# Fitting a two-helix minibinder to a DUF6922 protein

The starting design was a 68-residue minibinder that laid two helices against a DUF6922 domain-containing protein from Bacteroidota.

Target: MLPEYKRVKGIHPGVILQRELRKRSVKSIDLANSINEFPQTINAITKQRRGINPKLSIKLGNYFNIDKDYFMLLQASYEVMNCWKAEKPNPFFRKIRKSIFWDTDINKIDLVNNKRFIIQRILERGNKTEINELINLYSKNGIKDEIKSINNVFNPNFDRNISTYIDS

Starting binder: SEEERRRIEEEIDELESELRWVAALLILVEFAMEESGSSSEAAERLIRALARRVKELFEELEERYNML

Modelled complex:
């Protein structure tokens, strides 16, 4: 259901939360009400403007029926990665061939701020495994939403991979 | 009581402070082992001890949050 911590550590927990809510068709307001939180808190987290503290991690753990420390450890890993990451790429990129991002310093790519770029590049050049990792990260619905904003793509692999893996 | 609530909130602050340091140390040791591409028995034992302490701290915190 939710990805293993080791596959997504270093990523802002709001990215993982947003993906799971989209996957379950749960709105932020519905989650907030279910766990007795303000909707603006949940919205701020999914937009990565706010972190996840231990109390919220317990509530989310109970809601998703997962380890109570899961989201707080993601939060901690994100914070430590930001301090540590001179030369270390995000764990997600360790699953992706470096040749896909040959023209880019992957240590400087942010899974949040560069989401559209990452989606476009992997759909253009990625194999089945790498596209599955992209889906695990952003969900099909999250990718569909971003694809609507991608213009000027003249790559037949892009269209074929969307048809094969995203729209199927 | 208000005095009991204040005492519980102080305990929560102490537990959250410890949790922050223990979690940060756990994450740093994990990153260091991954960066080196190797592991030692001592580092693995440290990671397990820190992970256990995180779980204990979450149990302690949950109890206090429920008291409020």
């Amino acid at each position: 259901m939710l990805p293993e911590y080791k596959r997504v550590k270093g990523i802002h927990p709001g990215v993982i939360l947003q993906r799971e809510l989209r996957k379950r068709s749960v709105k932020s307001i519905d989650l907030a009400n279910s766990i007795n939180e303000f909707p603006q808190t949940i919205n701020a987290i999914t937009k990565q403007r706010r972190g996840i503290n231990p109390k919220l991690s317990i509530k989310l753990g109970n809601y998703f029926n997962i380890d109570k420390d899961y989201f707080m450890l993601l939060q901690a890993s994100y914070e430590v990665m930001n301090c540590w990451k001179a030369e270390k790429p995000n764990p997600f990129f360790r699953k992706i061939r470096k040749s896909i991002f040959w023209d880019t310093d992957i240590n400087k790519i942010d899974l949040v701020n560069n989401k559209r770029f990452i989606i476009q590049r992997i759909l253009e050049r990625g194999n089945k495994t790498e596209i599955n990792e992209l889906i695990n990260l952003y969900s099909k619905n999250g990718i569909k939403d971003e694809i609507k904003s991608i213009n000027n793509v003249f790559n037949p692999n892009f269209d074929r991979n969307i048809s094969t893996y995203i729209d199927s | 009581s208000e005095e009991e609530r204040r005492r519980i909130e102080e305990e929560i602050d102490e537990l959250e402070s410890e949790l922050r340091w223990v979690a940060a140390l756990l994450i740093l040791v994990e990153f260091a082992m991954e960066e080196s591409g190797s592991s030692s028995e001592a580092a693995e034992r440290l990671i397990r001890a820190l992970a256990r302490r995180v779980k204990e701290l979450f149990e302690e915190l949950e109890e206090r949050y429920n008291m409020l």

Helix 1 ran along the target's Met72, Ala76 and Val80 toward its Lys9. Helix 2 covered the target's Ile58 and the charged stretch from Asp67 to Asp69. All structures and effects on binding here were computational predictions, with nothing measured.

Each round mutated the parent sequence, meaning the best design so far. Residues belong to the binder unless marked as the target's.

## The hydrophobic patch and its charged borders

Round 1 tried Glu34Asp/Phe58Ala. Glu34 had formed a salt bridge with target Lys9, while Phe58 lay among target Pro54, Ser57, Ile58, Lys68, Asp69 and Met72. This binder was predicted to engage the target far less tightly than the parent sequence. It could not be placed reliably, perhaps because alanine left a cavity or aspartate fell short.

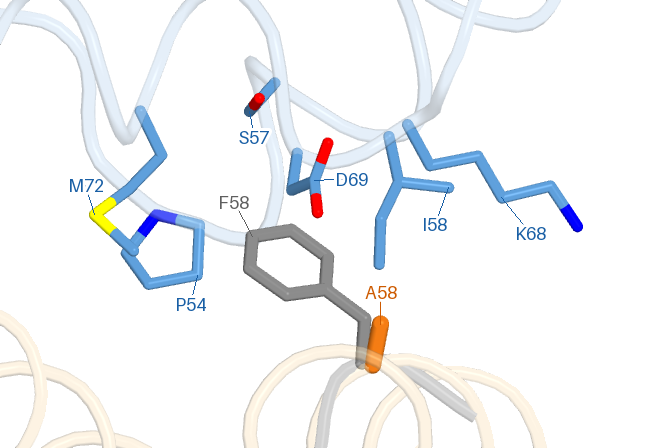
Phe58Ala overlaid on the parent pose near target Pro54, Ile58 and Met72, with the old side chain gray, the new one orange and target residues blue. In every panel, a dashed line is a polar contact in that particular model; a bond that most other predictions lack is treated as absent in the text.

Round 2 made Leu19Ile/Lys55Ala. Leu19 had touched target Pro54 and Met72, and Lys55 had paired with target Asp67 and Asp69. The mutations likely disfavored complex formation. Ile19 kept only Met72, and Ala55 merely grazed Asp69. New contacts elsewhere apparently did not make up for the lost salt bridges.

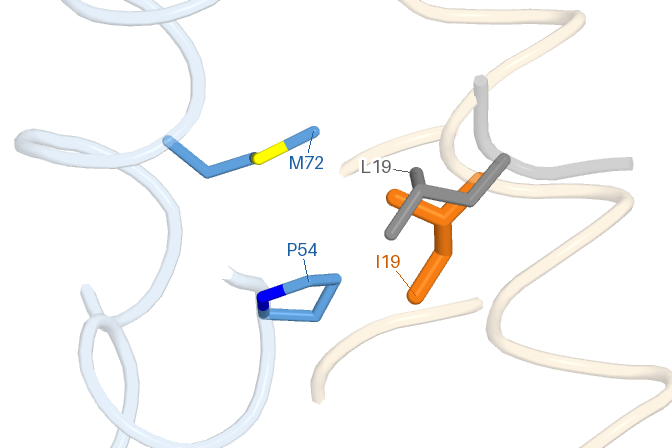
Leu19Ile beside target Pro54 and Met72.

Round 3 combined Glu16Leu/Arg20Leu/Glu62Asp. Glu16 had brushed target Pro54, Arg20 had no regular partner, and Glu62 had rested against target Ile58 while pairing with target Lys68. Predicted affinity fell sharply, and no dependable pose emerged. Aspartate kept the charge but may have lacked the reach, though the leucines could also have contributed.

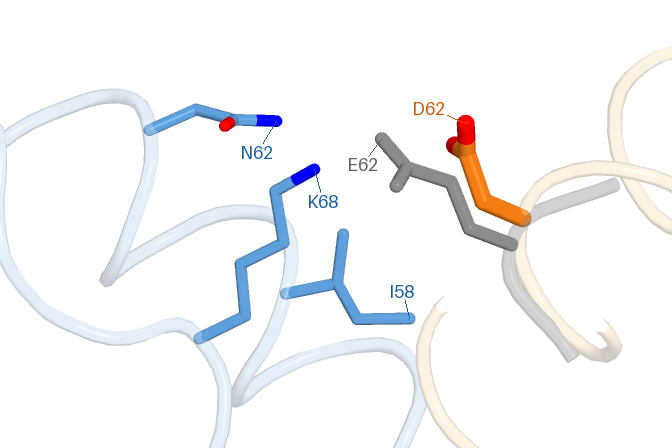
Glu62Asp overlaid on the parent pose near target Ile58, Asn62 and Lys68.

Round 4 introduced Ala24Met/Glu34Arg, replacing a light touch on target Val80 and the salt bridge to target Lys9. The modelled interaction was undermined. Met24 settled against target Ala76 and Val80, but Arg34 put a positive charge near Lys9, and Phe31 lost contact with that lysine. Repulsion plausibly outweighed the added packing.

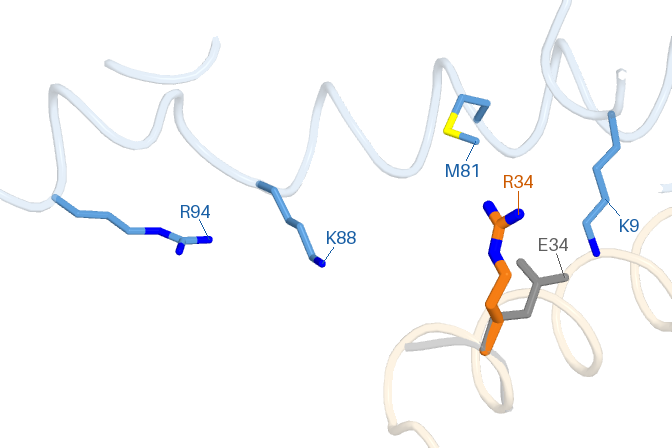
Glu34Arg with target Lys9, Met81, Lys88 and Arg94.

## The Val80 surface and the face of helix 2

Round 5 tested Ile27Arg/Leu28Phe/Lys55Glu. Ile27 had covered target Ala76, Ser77 and Val80, Leu28 had met target Val80 and Trp84, and Lys55 had faced the target's aspartates. The variant showed much poorer predicted binding and no trustworthy placement. Arginine on a largely nonpolar patch and glutamate beside acids were both plausible liabilities.

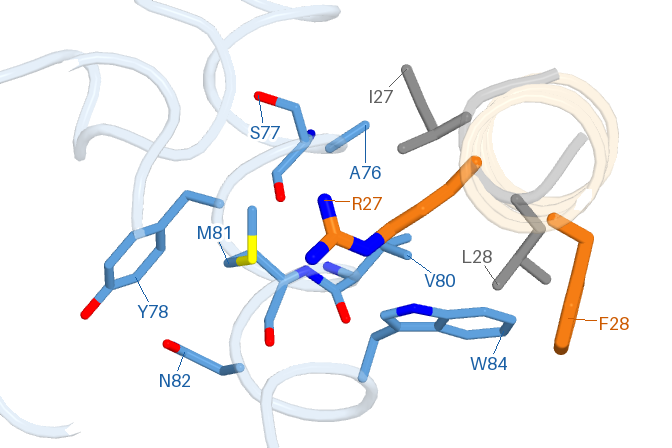
Ile27Arg/Leu28Phe overlaid on the parent pose near target Ala76, Ser77, Val80 and Trp84.

Round 6 made Leu26Val/Glu62Ile. Leu26 had skimmed target Leu73, and Glu62 had contacted target Ile58 and Lys68. This binder was expected to hold the target far less tightly than the parent sequence. Val26 lost its contact, while Ile62 touched both of glutamate's partners but could form no salt bridge. That suggested packing alone was insufficient at 62.

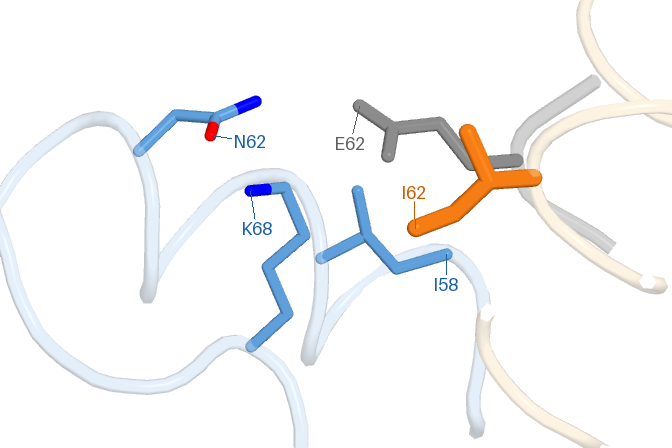
Glu62Ile beside target Ile58, Asn62 and Lys68.

Round 7 paired Leu28Val/Phe58Gly, changing the leucine against target Val80 and Trp84 and the ring between target Ile58 and Met72. The pair likely disfavored complex formation strongly, and the binder's position was left uncertain. Glycine removes the side chain and tends to destabilize helices, either of which could have mattered.

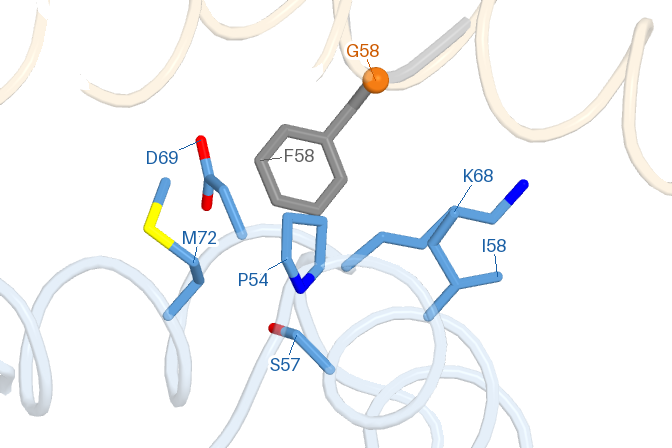
Phe58Gly overlaid on the parent pose near target Pro54, Ile58 and Met72.

Round 8 tried Leu61Val/Glu62Ser. Leu61 had only grazed target Pro54, whereas Glu62 had bridged to target Lys68. Computed affinity dropped steeply, with no credible pose. Serine offered neither glutamate's length nor its charge, although the valine's share remained unknown.

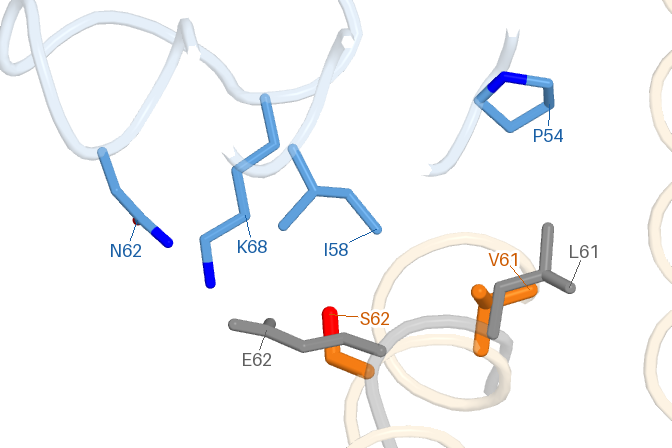
Leu61Val/Glu62Ser overlaid on the parent pose near target Pro54, Ile58 and Lys68.

Round 9 made Ile27Val/Phe58Met, at the positions facing target Ala76, Ser77 and Val80 and the patch around target Ile58. The predicted interaction was reinforced, and this became the parent sequence. Val27 retained isoleucine's partners, while Met58 touched just target Ile58, Asp69 and Met72. Flexible methionine may have fitted more comfortably than a rigid ring, but neither mutation was tested alone.

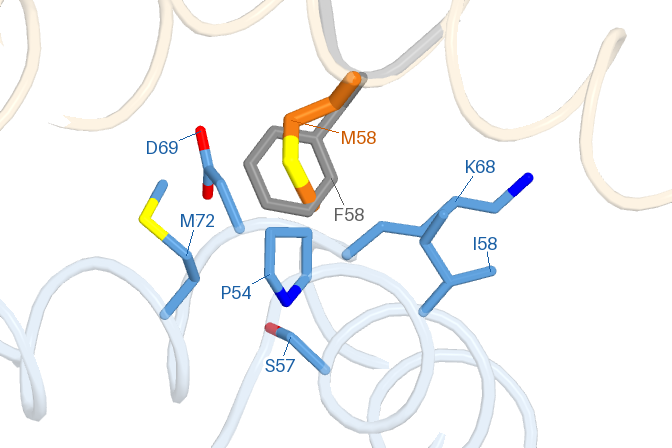
Phe58Met among target Pro54, Ser57, Ile58, Lys68, Asp69 and Met72.

## Around target Pro54, Lys55 and Ile58

Round 10 combined Leu19Met/Lys55His/Tyr65Ser. Leu19 had met target Pro54 and Met72, Lys55 the target's aspartates, and Tyr65 the target's Lys55 and Ile58. The variant showed far poorer modelled binding. Met19 preserved its contacts, but His55 and Ser65 found no lasting partners, making them the likelier causes.

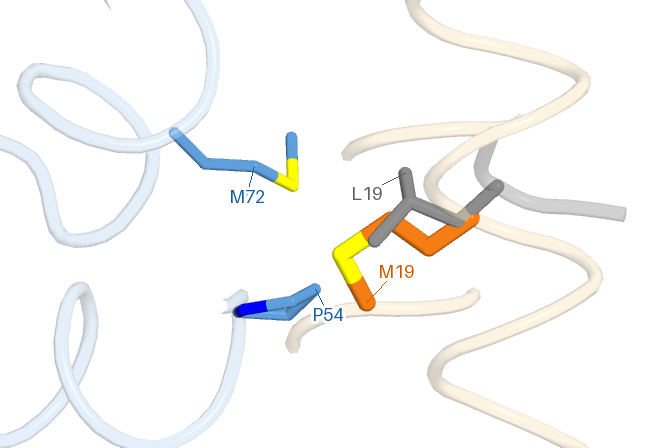
Leu19Met beside target Pro54 and Met72.

Round 11 tested Arg20Asn/Tyr65Gln. Arg20 had lacked a consistent contact, while Tyr65 had lain across target Lys55 and Ile58. This binder was predicted to engage much more weakly than the parent sequence. Asn20 brushed target Pro54, Gln65 reached only the lysine, and Ala23 lost target Met72. The broad aromatic ring probably covered Ile58 in a way glutamine could not.

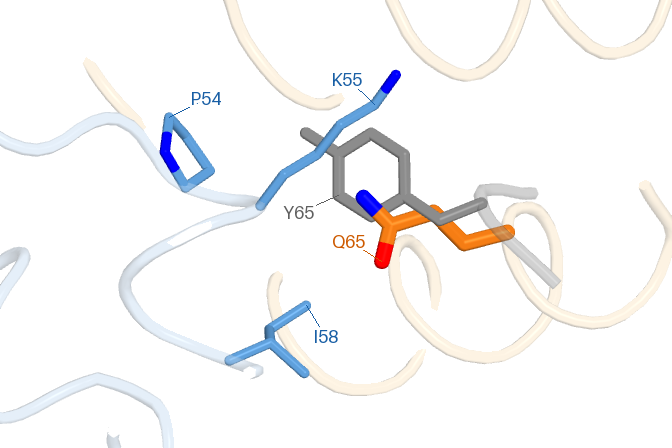
Tyr65Gln near target Pro54, Lys55 and Ile58.

Round 12 introduced Glu34Ile/Met58Ile/Tyr65Lys. The old residues had contacted, respectively, target Lys9, target Ile58, Asp69 and Met72, and target Lys55 and Ile58. The trio likely hindered complex formation severely, and no reliable arrangement was found. A missing acid, a branched side chain at 58 and a positive charge near the target's lysine were all possible explanations.

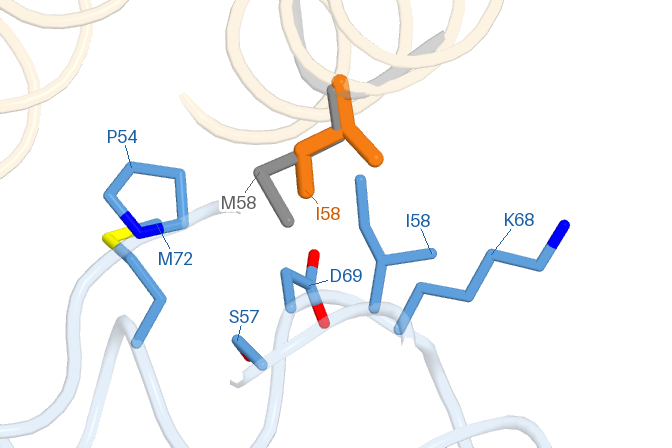
Met58Ile overlaid on the parent pose near target Ile58, Asp69 and Met72.

## Helix 1 and the outer surface

Round 13 made Ser17Arg/Leu25His/Leu28Arg. Only Leu28 had been in regular contact, with target Val80 and Trp84. Predicted affinity moved upward, and the variant became the parent sequence. Arg28 still leaned on Val80, presumably through its aliphatic stem, while Arg17 and His25 stayed clear of the target. Arg28 and Glu35 no longer touched Trp84, and Glu35 lost a salt bridge to target Lys88, so the contacts did not explain the gain.

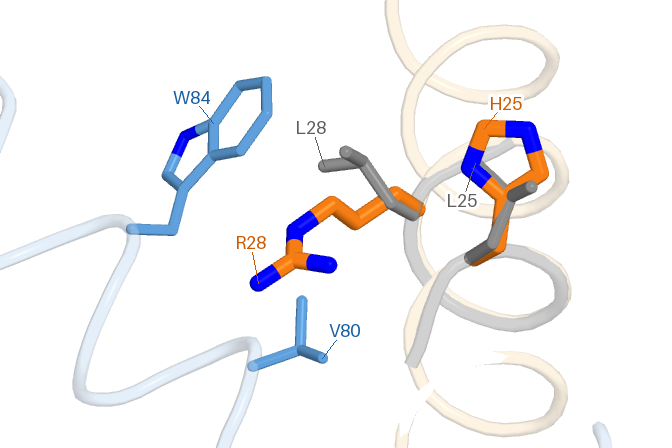
Leu25His/Leu28Arg with target Val80 and Trp84.

Round 14 tried Leu19Phe/Glu34Lys/Leu61Met. Both leucines had touched target Pro54, Leu19 had also met target Met72, and Glu34 had paired with target Lys9. The computed interaction was heavily undermined. Phe19 and Met61 kept those partners, but Lys34 had none, the pose shifted, and Glu30 lost a hydrogen bond to target Tyr5. The charge reversal was a likely contributor, possibly alongside phenylalanine's bulk.

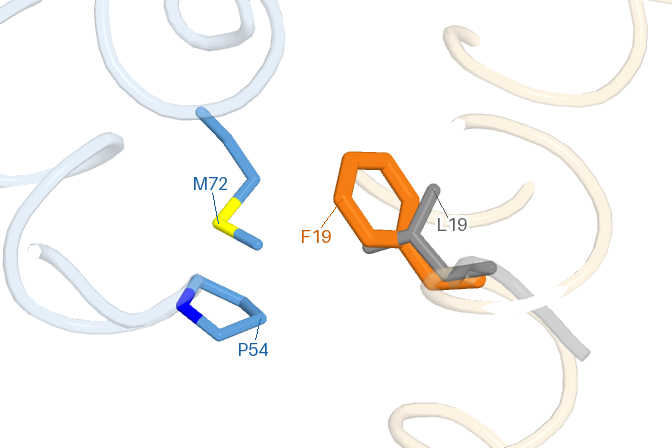
Leu19Phe beside target Pro54 and Met72.

Round 15 made Ala32Glu/Ala43Ser, at positions without steady target contacts. The variant showed essentially unchanged predicted binding, and the parent sequence stayed. Neither new residue engaged the target, which probably explained the tolerance, though Glu35 regained target Trp84.

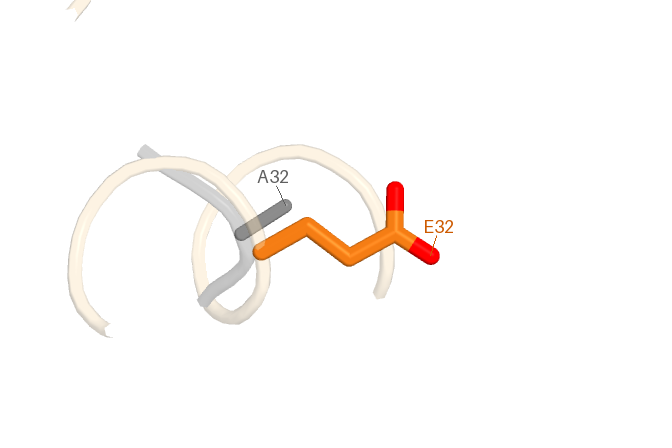
Ala32Glu, with no target residue close enough to draw.

Round 16 combined Glu10Gly/Leu19Val/Trp21Ser. Only Leu19 had held the target, at Pro54 and Met72. This binder was expected to engage about as tightly as the parent sequence, which was retained. Gly10 and Ser21 remained off the interface. Val19 kept only Pro54, which Met58 now also touched, perhaps compensating.

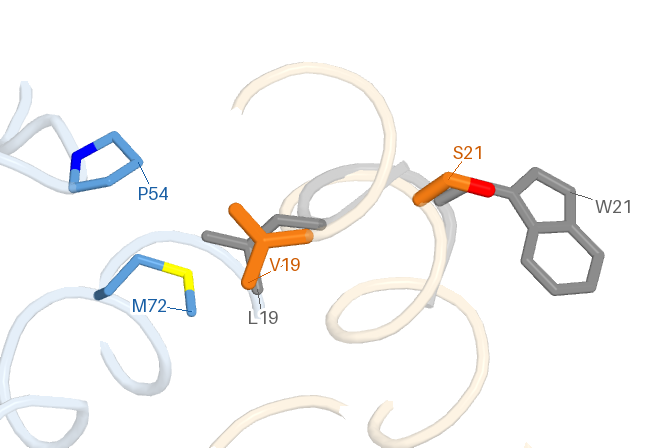
Leu19Val/Trp21Ser with target Pro54 and Met72.

Round 17 tested Ile8Val/Leu19Val/Ala32Glu, where again only Leu19 had regular partners, target Pro54 and Met72. The mutations likely left complex formation about unaffected and were not carried forward. The pose shifted and Glu32 grazed target Trp84, while Val19 and Met58 both met Pro54. A smaller hydrophobic residue at 19 again seemed adequate.

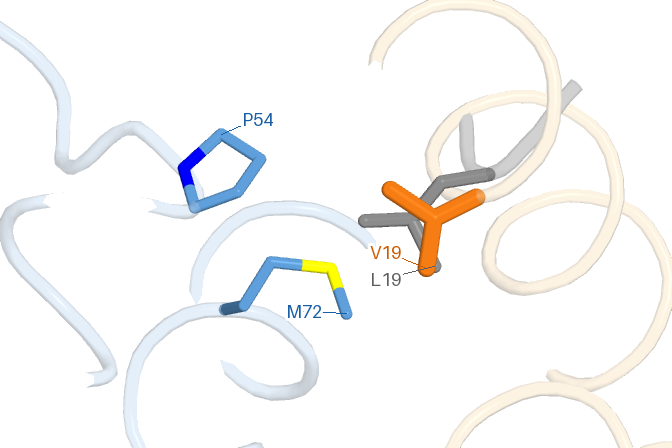
Leu19Val beside target Pro54 and Met72.

## What this target wants

The best design came from round 13 and carried Ser17Arg/Leu25His/Ile27Val/Leu28Arg/Phe58Met. It was predicted to bind better than the start, with a confidently modelled interface that included a salt bridge from Arg20 to target Glu79.

Final binder: SEEERRRIEEEIDELERELRWVAAHLVRVEFAMEESGSSSEAAERLIRALARRVKELMEELEERYNML

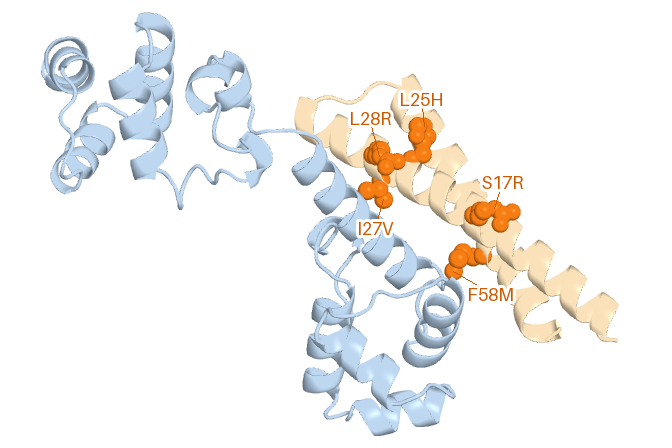
The final complex, with the target pale blue, the binder pale orange and side chains that differ from the start as orange spheres.

Because mutations always came in groups, each positional preference was an inference. The predictions favored a nonpolar center: Met58 against target Ile58, leucine or valine at 19 by target Pro54, and Val27 and Phe31 around target Val80. They also favored Tyr65 across target Lys55 and Ile58.

Around that center, they favored complementary charges: Glu30 and Glu34 for target Lys9, Lys55 for target Asp67 and Asp69, and Glu62 for target Lys68. Every variant that altered 34, 55, 62 or 65 fared worse in the models, even with aspartate replacing glutamate. Position 28 accepted arginine, and outlying positions tolerated varied substitutions. The changes the predictions argued against were shortening, removing or reversing the interface charges, losing the ring at 65, and putting a tiny or β-branched residue at 58.